A phenylalanine on the face of a helix marked the site on our target, a response regulator receiver domain-containing protein from Edaphobacter. Valines and an alanine extended it into a hydrophobic patch, with polar and charged residues close by.

Here is the target's sequence: MPNLAAVPSLLLADDNPVFLRALIEILEPDYEVVAALHEGAAVLDKVTALCPDLVILDISLGDMTGLEVLRRVKAAGCTVKAIFVTVHEDIDFVNAAFDIGASGYVFKSRVSEDLQRAISTVIKGGRFVSGGLSLPPQAEK

And here is the 73-residue minibinder we started from: MKLESDFQIKIYGGKLIAENVFLIPRKSKGGKPIFQFIKLEFEYESPEELEKIKEKVEEIYEKIKKEIEKELQ

Structure prediction before any mutation:
């Protein structure tokens, strides 16, 4: 076991600047926020440059969807873990997110209660969904 | 100390979702601000109904913002 525990590094993307500041307040100092972006187009380049442990994405990023952002990240061969934080609580959005390879899905209405637990679960290799929704089956058996 | 807040509307699948975000400063020490997130969701069936809902959700945001600002004085 390493002698020093490094805090996980996070990249955030949300087009609401007040919400981004709220996320930083919730997350620091327990986690290191290495970037906070308000456009989806910047995410792939920043993930590549900064190599965060997790990305935290809104689905509605204005310039593109967070689902498209994650598709691009995965298509580039990046294995970064992803948690969506979003207003969309519909199971169809949850299923689409996990089909693309997300590890977590947190409702913005529950971010104060759920986000820290979601990150802890995902870092340990688990999956997390807010609101007691059933996790979709893993692809491939 | 000043309230930070924002209001955004998302429209999808015949629904309007209003995001009301407030980051409320603490008055007397360097503690973290208080985060409040209020989601309002409405279904609509016509463009006319959608426009009425847009106006209503913005009015609700402004009322909540004003009440919070009163509490900070």
């Amino acid at each position: 076991m390493p002698n020093l525990a490094a805090v996980p590094s996070l990249l955030l993307a949300d087009d609401n600047p007040v919400f981004l500041r709220a996320l930083i307040e919730i997350l620091e100092p327990d986690y290191e926020v290495v970037a906070a972006l308000h456009e989806g187009a910047a995410v792939l380049d920043k993930v590549t440059a900064l190599c965060p442990d997790l990305v935290i994405l809104d689905i509605s990023l204005g310039d593109m969807t967070g689902l498209e952002v994650l598709r691009r990240v995965k298509a580039a061969g990046c294995t970064v873990k992803a948690i969506f934080v979003t207003v969309h609580e519909d199971i169809d959005f949850v299923n689409a997110a996990f089909d693309i390879g997300a590890s977590g899905y947190v409702f913005k209405s529950r971010v104060s209660e759920d986000l820290q637990r979601a990150i802890s679960t995902v870092i340990k290799g688990g999956r997390f969904v807010s609101g007691g929704l059933s996790l979709p089956p893993q692809a491939e058996k | 100390m000043k309230l930070e807040s924002d209001f955004q509307i998302k429209i999808y699948g015949g629904k309007l979702i209003a995001e009301n975000v407030f980051l409320i400063p603490r008055k007397s020490k360097g503690g973290k601000p208080i985060f409040q997130f209020i989601k309002l969701e409405f279904e609509y069936e016509s463009p006319e109904e959608l426009e009425k809902i847009k106006e209503k959700v913005e009015e609700i945001y402004e009322k909540i913002k004003k009440e919070i600002e009163k509490e900070l004085q």

Every structure and outcome here was computed, so take them as plausible guesses from a model, with no measurement behind them.

The binder laid three strands across the site. Its Val21, Phe35 and Phe37 gathered around that phenylalanine, the target's Phe19, while its Glu4, Glu19 and Lys39 paired with the target's Arg21, Lys108 and Glu89, respectively. A script made each candidate by mutating the best binder so far, which I'll call the template.

## Candidate 1: Ile17Val + Leu23Ala

According to the model, Ile17Val + Leu23Ala sharply decreased binding. In the template, Ile17 rested against the target's Val87, and Leu23 against its Arg21 and Ala22. With both shortened, the binder could not be placed reliably, perhaps because too much hydrophobic contact was gone.

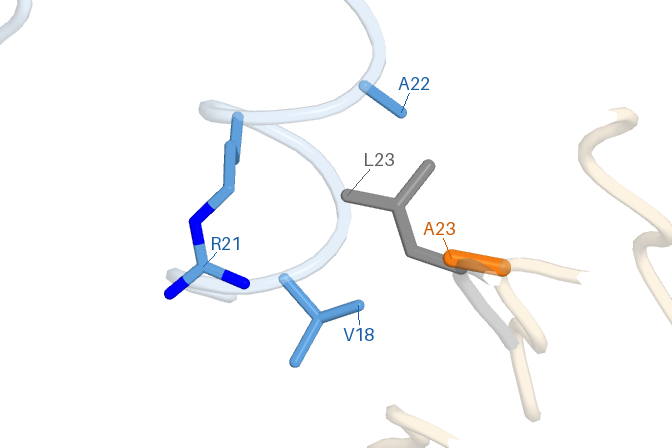
Leu23Ala, with the old side chain in gray, the new one in orange, and the target's Val18, Arg21 and Ala22 in blue. Dashes in these pictures mark polar contacts in a single prediction; only those that persist from model to model count as bonds in the text.

## Candidate 2: Ile17Val + Lys39Glu

The Ile17Val + Lys39Glu variant was predicted to perform far worse than the template. The binder's Lys39 had hydrogen-bonded to the backbone of target Val87 and formed a salt bridge with target Glu89. Glutamate would supply neither and might repel Glu89, but no dependable complex emerged, and Ile17Val may share the blame.

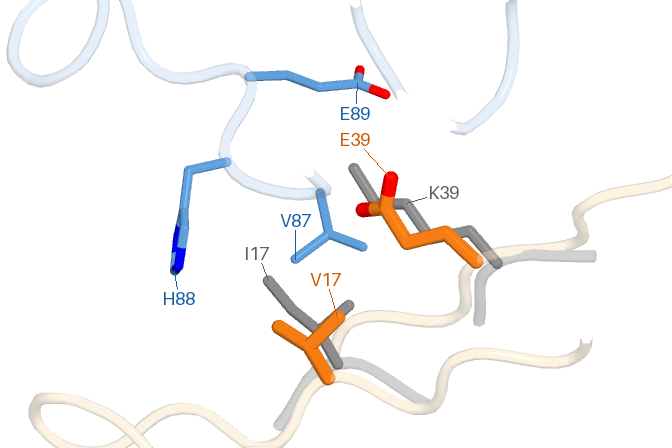
Ile17Val + Lys39Glu beside the target's Val87, His88 and Glu89.

## Candidate 3: Asp6Leu + Lys39Tyr

With Asp6Leu + Lys39Tyr introduced, the computed verdict was severe impairment. At binder position 6, leucine gave up a hydrogen bond to target Asn16 and added contact with Pro17. The tyrosine touched target Val87 but lost lysine's backbone hydrogen bond and salt bridge. Those polar losses were a plausible cause.

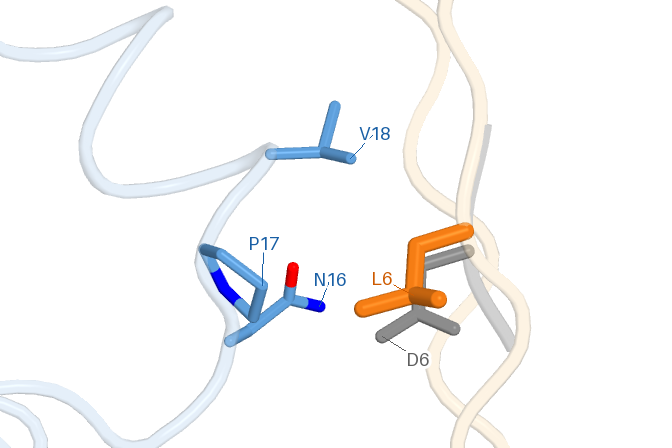
Asp6Leu with the target's Asn16, Pro17 and Val18.

## Candidate 4: Ser5Phe + Lys32Tyr

Honestly, the Ser5Phe + Lys32Tyr mutant looked like a big step backward in the prediction. The binder's Ser5 had only grazed target Val18, while Lys32, in a binder loop, had hydrogen-bonded to the backbone of target Glu25. With bulky rings at both positions, the complex was too uncertain to say which mattered.

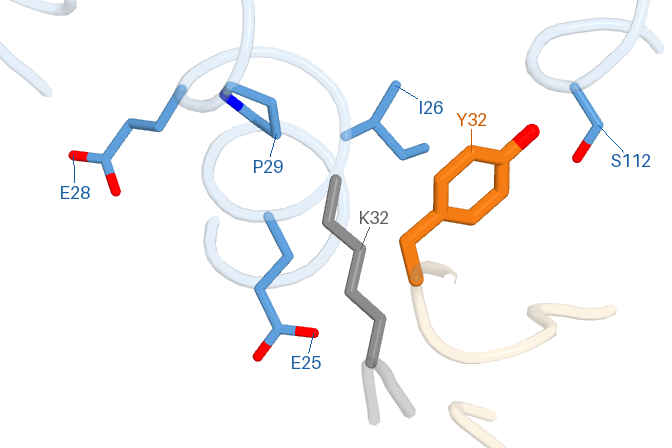
Lys32Tyr near the target's Glu25, Glu28 and Pro29.

## Candidate 5: Asp6Leu + Glu19Thr

For Asp6Leu + Glu19Thr, the model returned essentially unaltered binding, and the template stayed. Leucine again lay against the target's Asn16, Pro17 and Val18, while threonine lost the salt bridge to its Lys108 and hardly reached Val87. Binder Glu19 had also sat near the target's negative Asp58, so relief from repulsion may have offset that loss. Since Asp6Leu was tolerated here, Lys39Tyr became the likelier culprit in candidate 3.

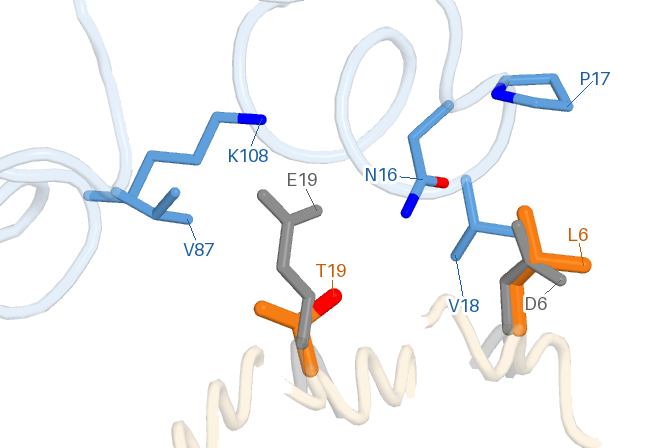
Asp6Leu + Glu19Thr with the target's Asn16, Pro17, Val18, Val87 and Lys108.

## Candidate 6: Tyr12Asn

According to the model, Tyr12Asn greatly weakened binding. On the binder's first strand, Tyr12 had leaned against the target's Phe93. The mutant found no convincing placement, which suggested that a small polar side chain could not replace that aromatic contact.

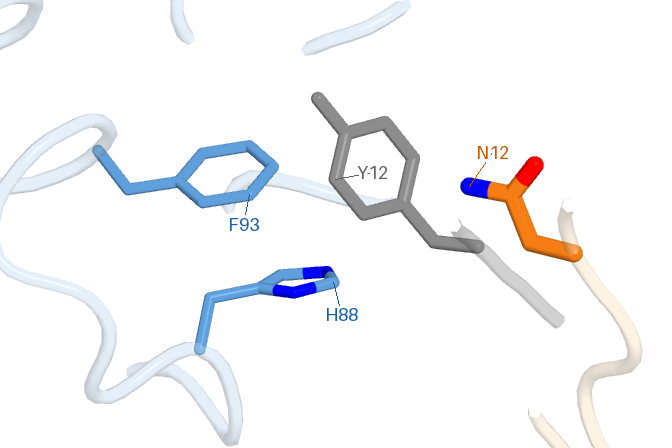
Tyr12Asn beside the target's His88 and Phe93.

## Candidate 7: Phe35Glu

The Phe35Glu variant performed far worse than the template in the prediction. From the binder's third strand, Phe35 had covered the target's Phe19, Ala22 and Val111. The new arrangement was unreliable, but burying a charge against such a nonpolar surface would presumably be costly.

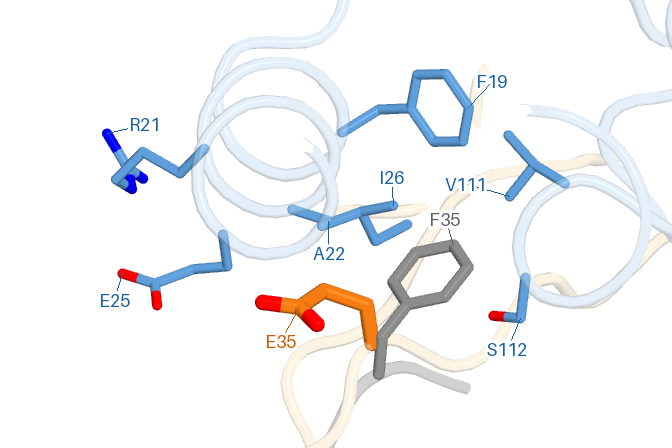
Phe35Glu, laid onto the template's pose, with target residues including Phe19, Ala22 and Val111.

## Candidate 8: Asp6Asn

With Asp6Asn introduced, the computed verdict was improvement, and this became the template. Asparagine stayed against the target's Asn16 and Val18, though aspartate's hydrogen bond to Asn16 was absent from this structure. The contacts therefore did not explain the gain. Possibly a neutral amide was easier to bury beside a valine.

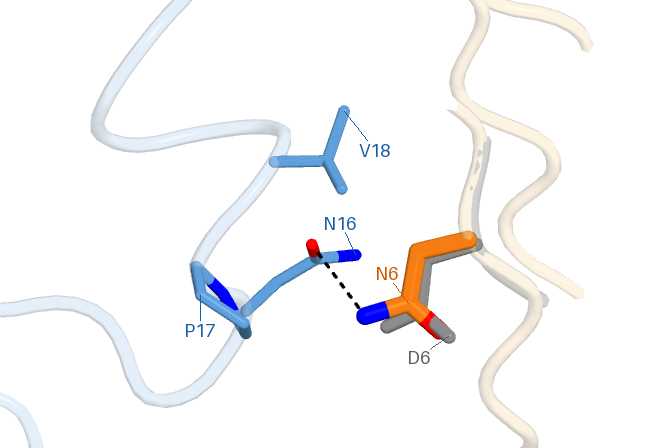
Asp6Asn with the target's Asn16, Pro17 and Val18.

## Candidate 9: Val21Ser + Phe35Leu

As modelled, the Val21Ser + Phe35Leu mutant looked like an improvement, and both mutations were carried forward. Serine kept contact with target Val18, let go of Phe19 and gained a hydrogen bond to Asn16. Leucine still met the target's Phe19 and Ala22 but no longer reached Val111. Elsewhere, binder Lys10 lost its bonds to target Asp58 and the Ser60 backbone. The new hydrogen bond may have outweighed these losses, but neither mutation was tested alone.

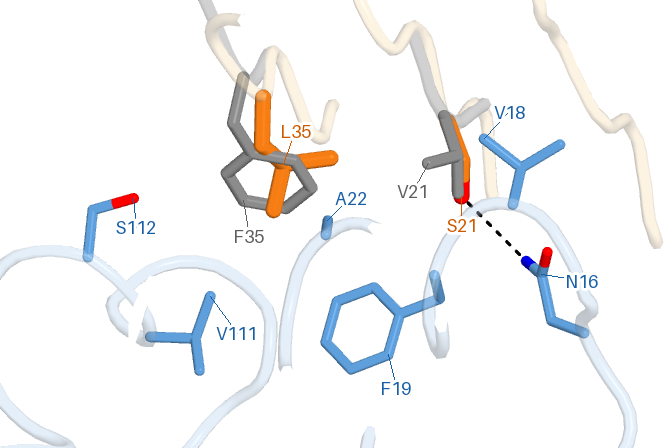
Val21Ser + Phe35Leu among the target's Asn16, Val18, Phe19, Ala22 and Val111.

## Candidate 10: Glu4Ala + Tyr12Leu

For Glu4Ala + Tyr12Leu, the model returned badly impaired binding. Alanine removed the charge that had paired with target Arg21, and leucine removed the ring that had met target Phe93. No trustworthy complex resulted. This fitted a need for tyrosine at binder position 12, although either mutation could have been responsible.

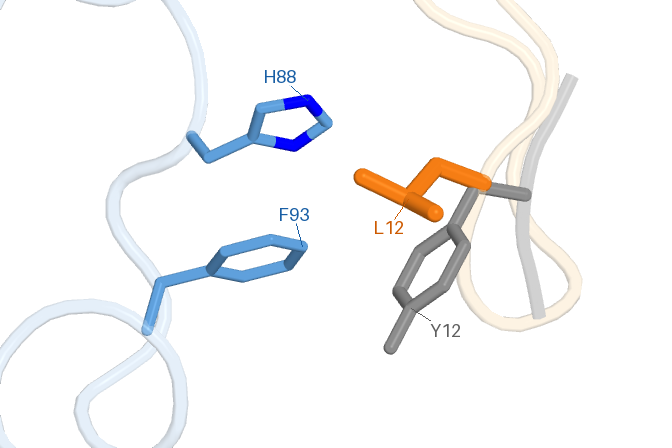
Tyr12Leu, laid onto the template's pose, beside the target's His88 and Phe93.

## Candidate 11: Lys32Arg

According to the model, Lys32Arg decreased binding. In this template, Lys32 hydrogen-bonded to the target's backbone at Glu25 and Glu28. Arginine instead formed a salt bridge with Glu25 and touched the target's Pro29. That may sound like a fair trade, but lysine's compact amino group apparently suited those backbone oxygens better.

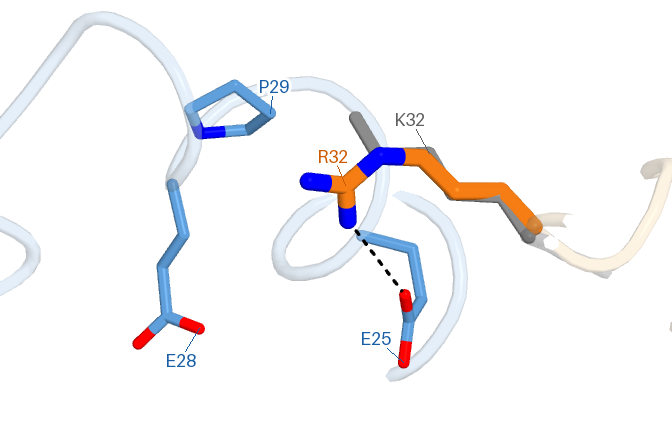
Lys32Arg with the target's Glu25, Glu28 and Pro29.

## Candidate 12: Glu4Trp + Leu35Tyr

The Glu4Trp + Leu35Tyr variant was predicted to fare much worse than the template. Tryptophan stayed against the target's Val18 and Arg21 but forfeited the salt bridge. Tyrosine regained target Val111, while the binder's Phe37 lost touch with target Phe19. The missing charge, crowding on the hydrophobic patch, or both could have done the damage.

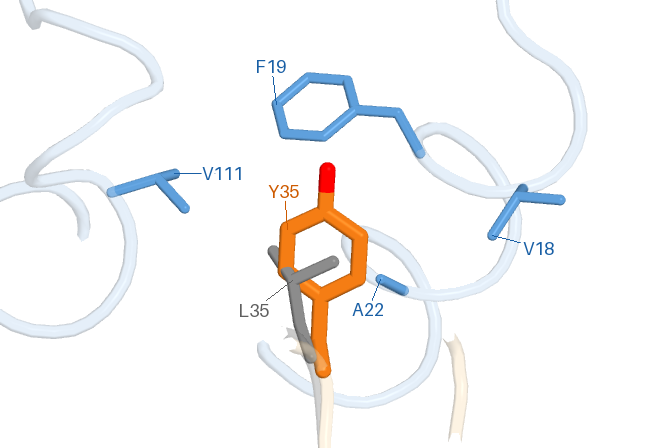
Leu35Tyr among the target's Val18, Phe19, Ala22 and Val111.

## Candidate 13: Glu4Asp + Phe37Gln

With Glu4Asp + Phe37Gln introduced, the computed verdict was heavy impairment. The binder's Phe37 had spanned the target's Phe19, Val87, Lys108 and Ser109. Glutamine probably filled that space poorly, and the shorter aspartate may have fallen short of target Arg21, but the model offered no credible structure for checking either idea.

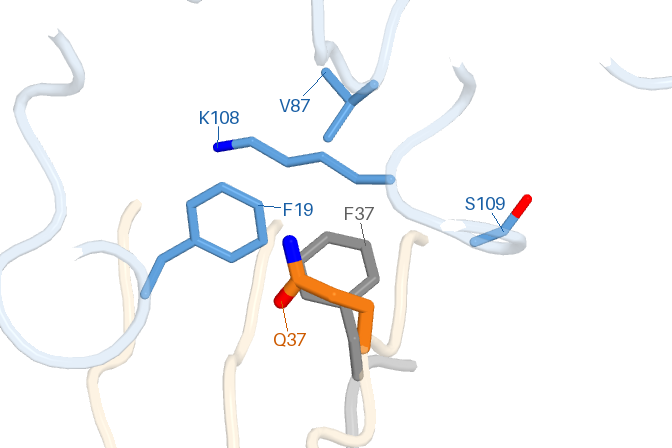
Phe37Gln with the target's Phe19, Val87, Lys108 and Ser109.

## Candidate 14: Ile17Tyr

Honestly, the Ile17Tyr mutant looked like a wash in the prediction, and it was not kept. Tyrosine preserved the contact with target Val87 and added His88. Binder Lys10 recovered its bonds to target Asp58 and Ser60 but also approached the target's positive Lys108. Extra contacts, then, brought no clear benefit.

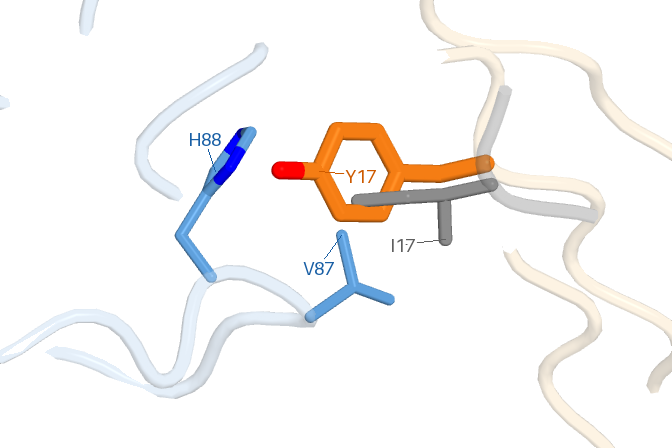
Ile17Tyr beside the target's Val87 and His88.

## Candidate 15: Leu23Val

For Leu23Val, the model returned greatly impaired binding. Valine, on the binder's second strand, still touched target Ala22 but no longer reached Arg21. Farther away, binder Lys15 lost its salt bridge to target Asp90 and binder Lys32 its bond to target Glu28, although binder Lys10 regained target Asp58. Leucine's length may have helped seat the whole sheet.

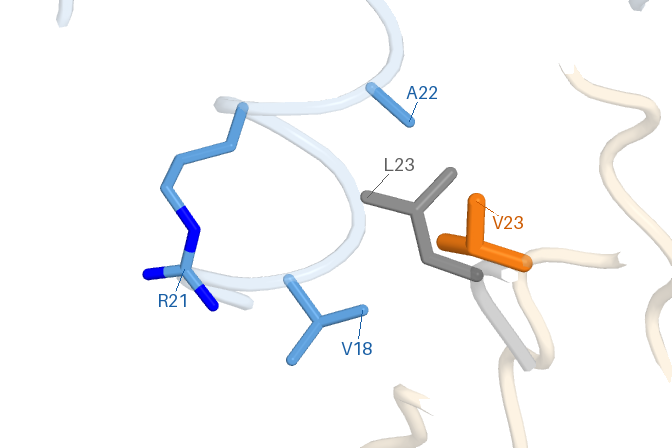
Leu23Val with the target's Val18, Arg21 and Ala22.

## Candidate 16: Asn6Val + Glu19Tyr

According to the model, Asn6Val + Glu19Tyr reduced binding drastically. The template's Asn6 by now hydrogen-bonded to target Asn16, and its Glu19 paired with target Lys108. Candidate 5 had tolerated losing such bonds, so valine's branching or tyrosine's bulk may have been the trouble. With the binder's position unresolved, that remained a guess.

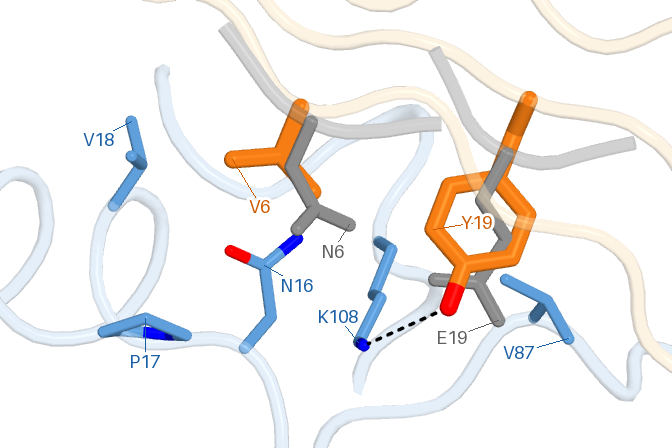
Asn6Val + Glu19Tyr with the target's Asn16, Pro17, Val18, Val87 and Lys108.

## Candidate 17: Gln36Lys + Lys39Arg

The Gln36Lys + Lys39Arg variant was predicted to outperform the template, and it took over. Arginine kept the hydrogen bond to the target's Val87 backbone and the salt bridge with its Glu89, and also lay closely against that glutamate. Binder position 36 made no consistent target contact before or after. The arginine offered the more visible explanation, but an indirect contribution from Lys36 could not be excluded.

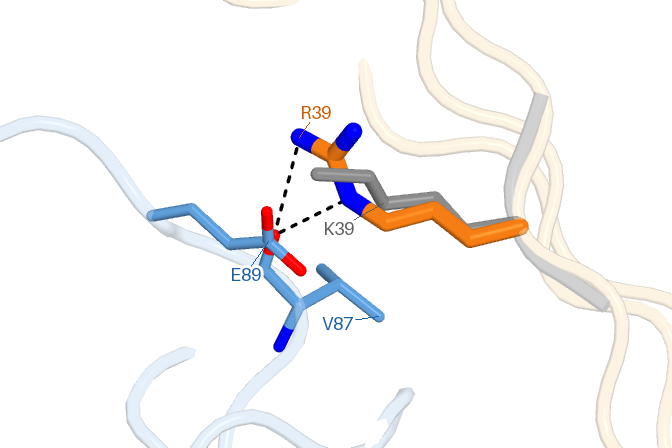
Lys39Arg beside the target's Val87 and Glu89.

## The resulting binder

The best design carried Asp6Asn + Val21Ser + Phe35Leu + Gln36Lys + Lys39Arg. It was predicted to bind far better than the starting design, and its interface was modelled with confidence.

Here is its sequence: MKLESNFQIKIYGGKLIAENSFLIPRKSKGGKPILKFIRLEFEYESPEELEKIKEKVEEIYEKIKKEIEKELQ

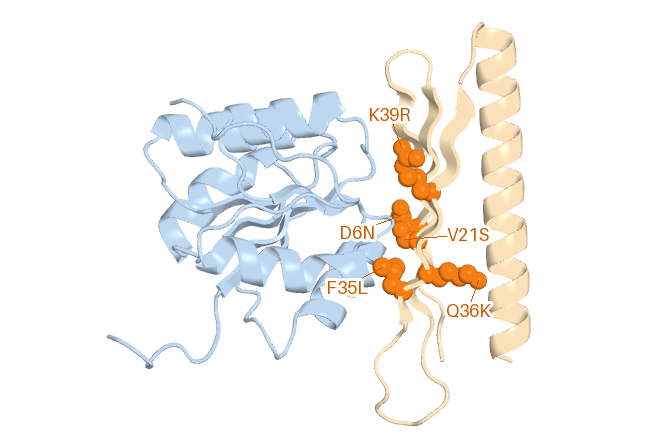
The whole final complex, with the target in pale blue, the binder in pale orange, and side chains that differ from the start as orange spheres.

So what did this target want? The predictions favored a hydrophobic center on the binder: Phe37 and a nonpolar residue such as Leu35 over the target's Phe19, with Leu23 long enough to reach its Arg21. They also favored the binder's Tyr12 against target Phe93, and accepted either isoleucine or tyrosine at binder position 17, over target Val87.

Around that center, they favored small, neutral polar groups, the binder's Asn6 and Ser21, facing target Asn16. At the edges, the preferred designs matched binder Glu4 with target Arg21, binder Lys32 with the target's backbone at Glu25 and Glu28, and a positive residue at binder position 39 with target Glu89.

The clearest things to avoid, judging from predictions for single mutations in the binder, were a negative charge at 35, a small polar residue at 12, a shorter side chain at 23 and arginine at 32. Replacing Glu4 or Phe37, or removing the positive charge at 39, also looked costly, though that evidence came only from paired mutations.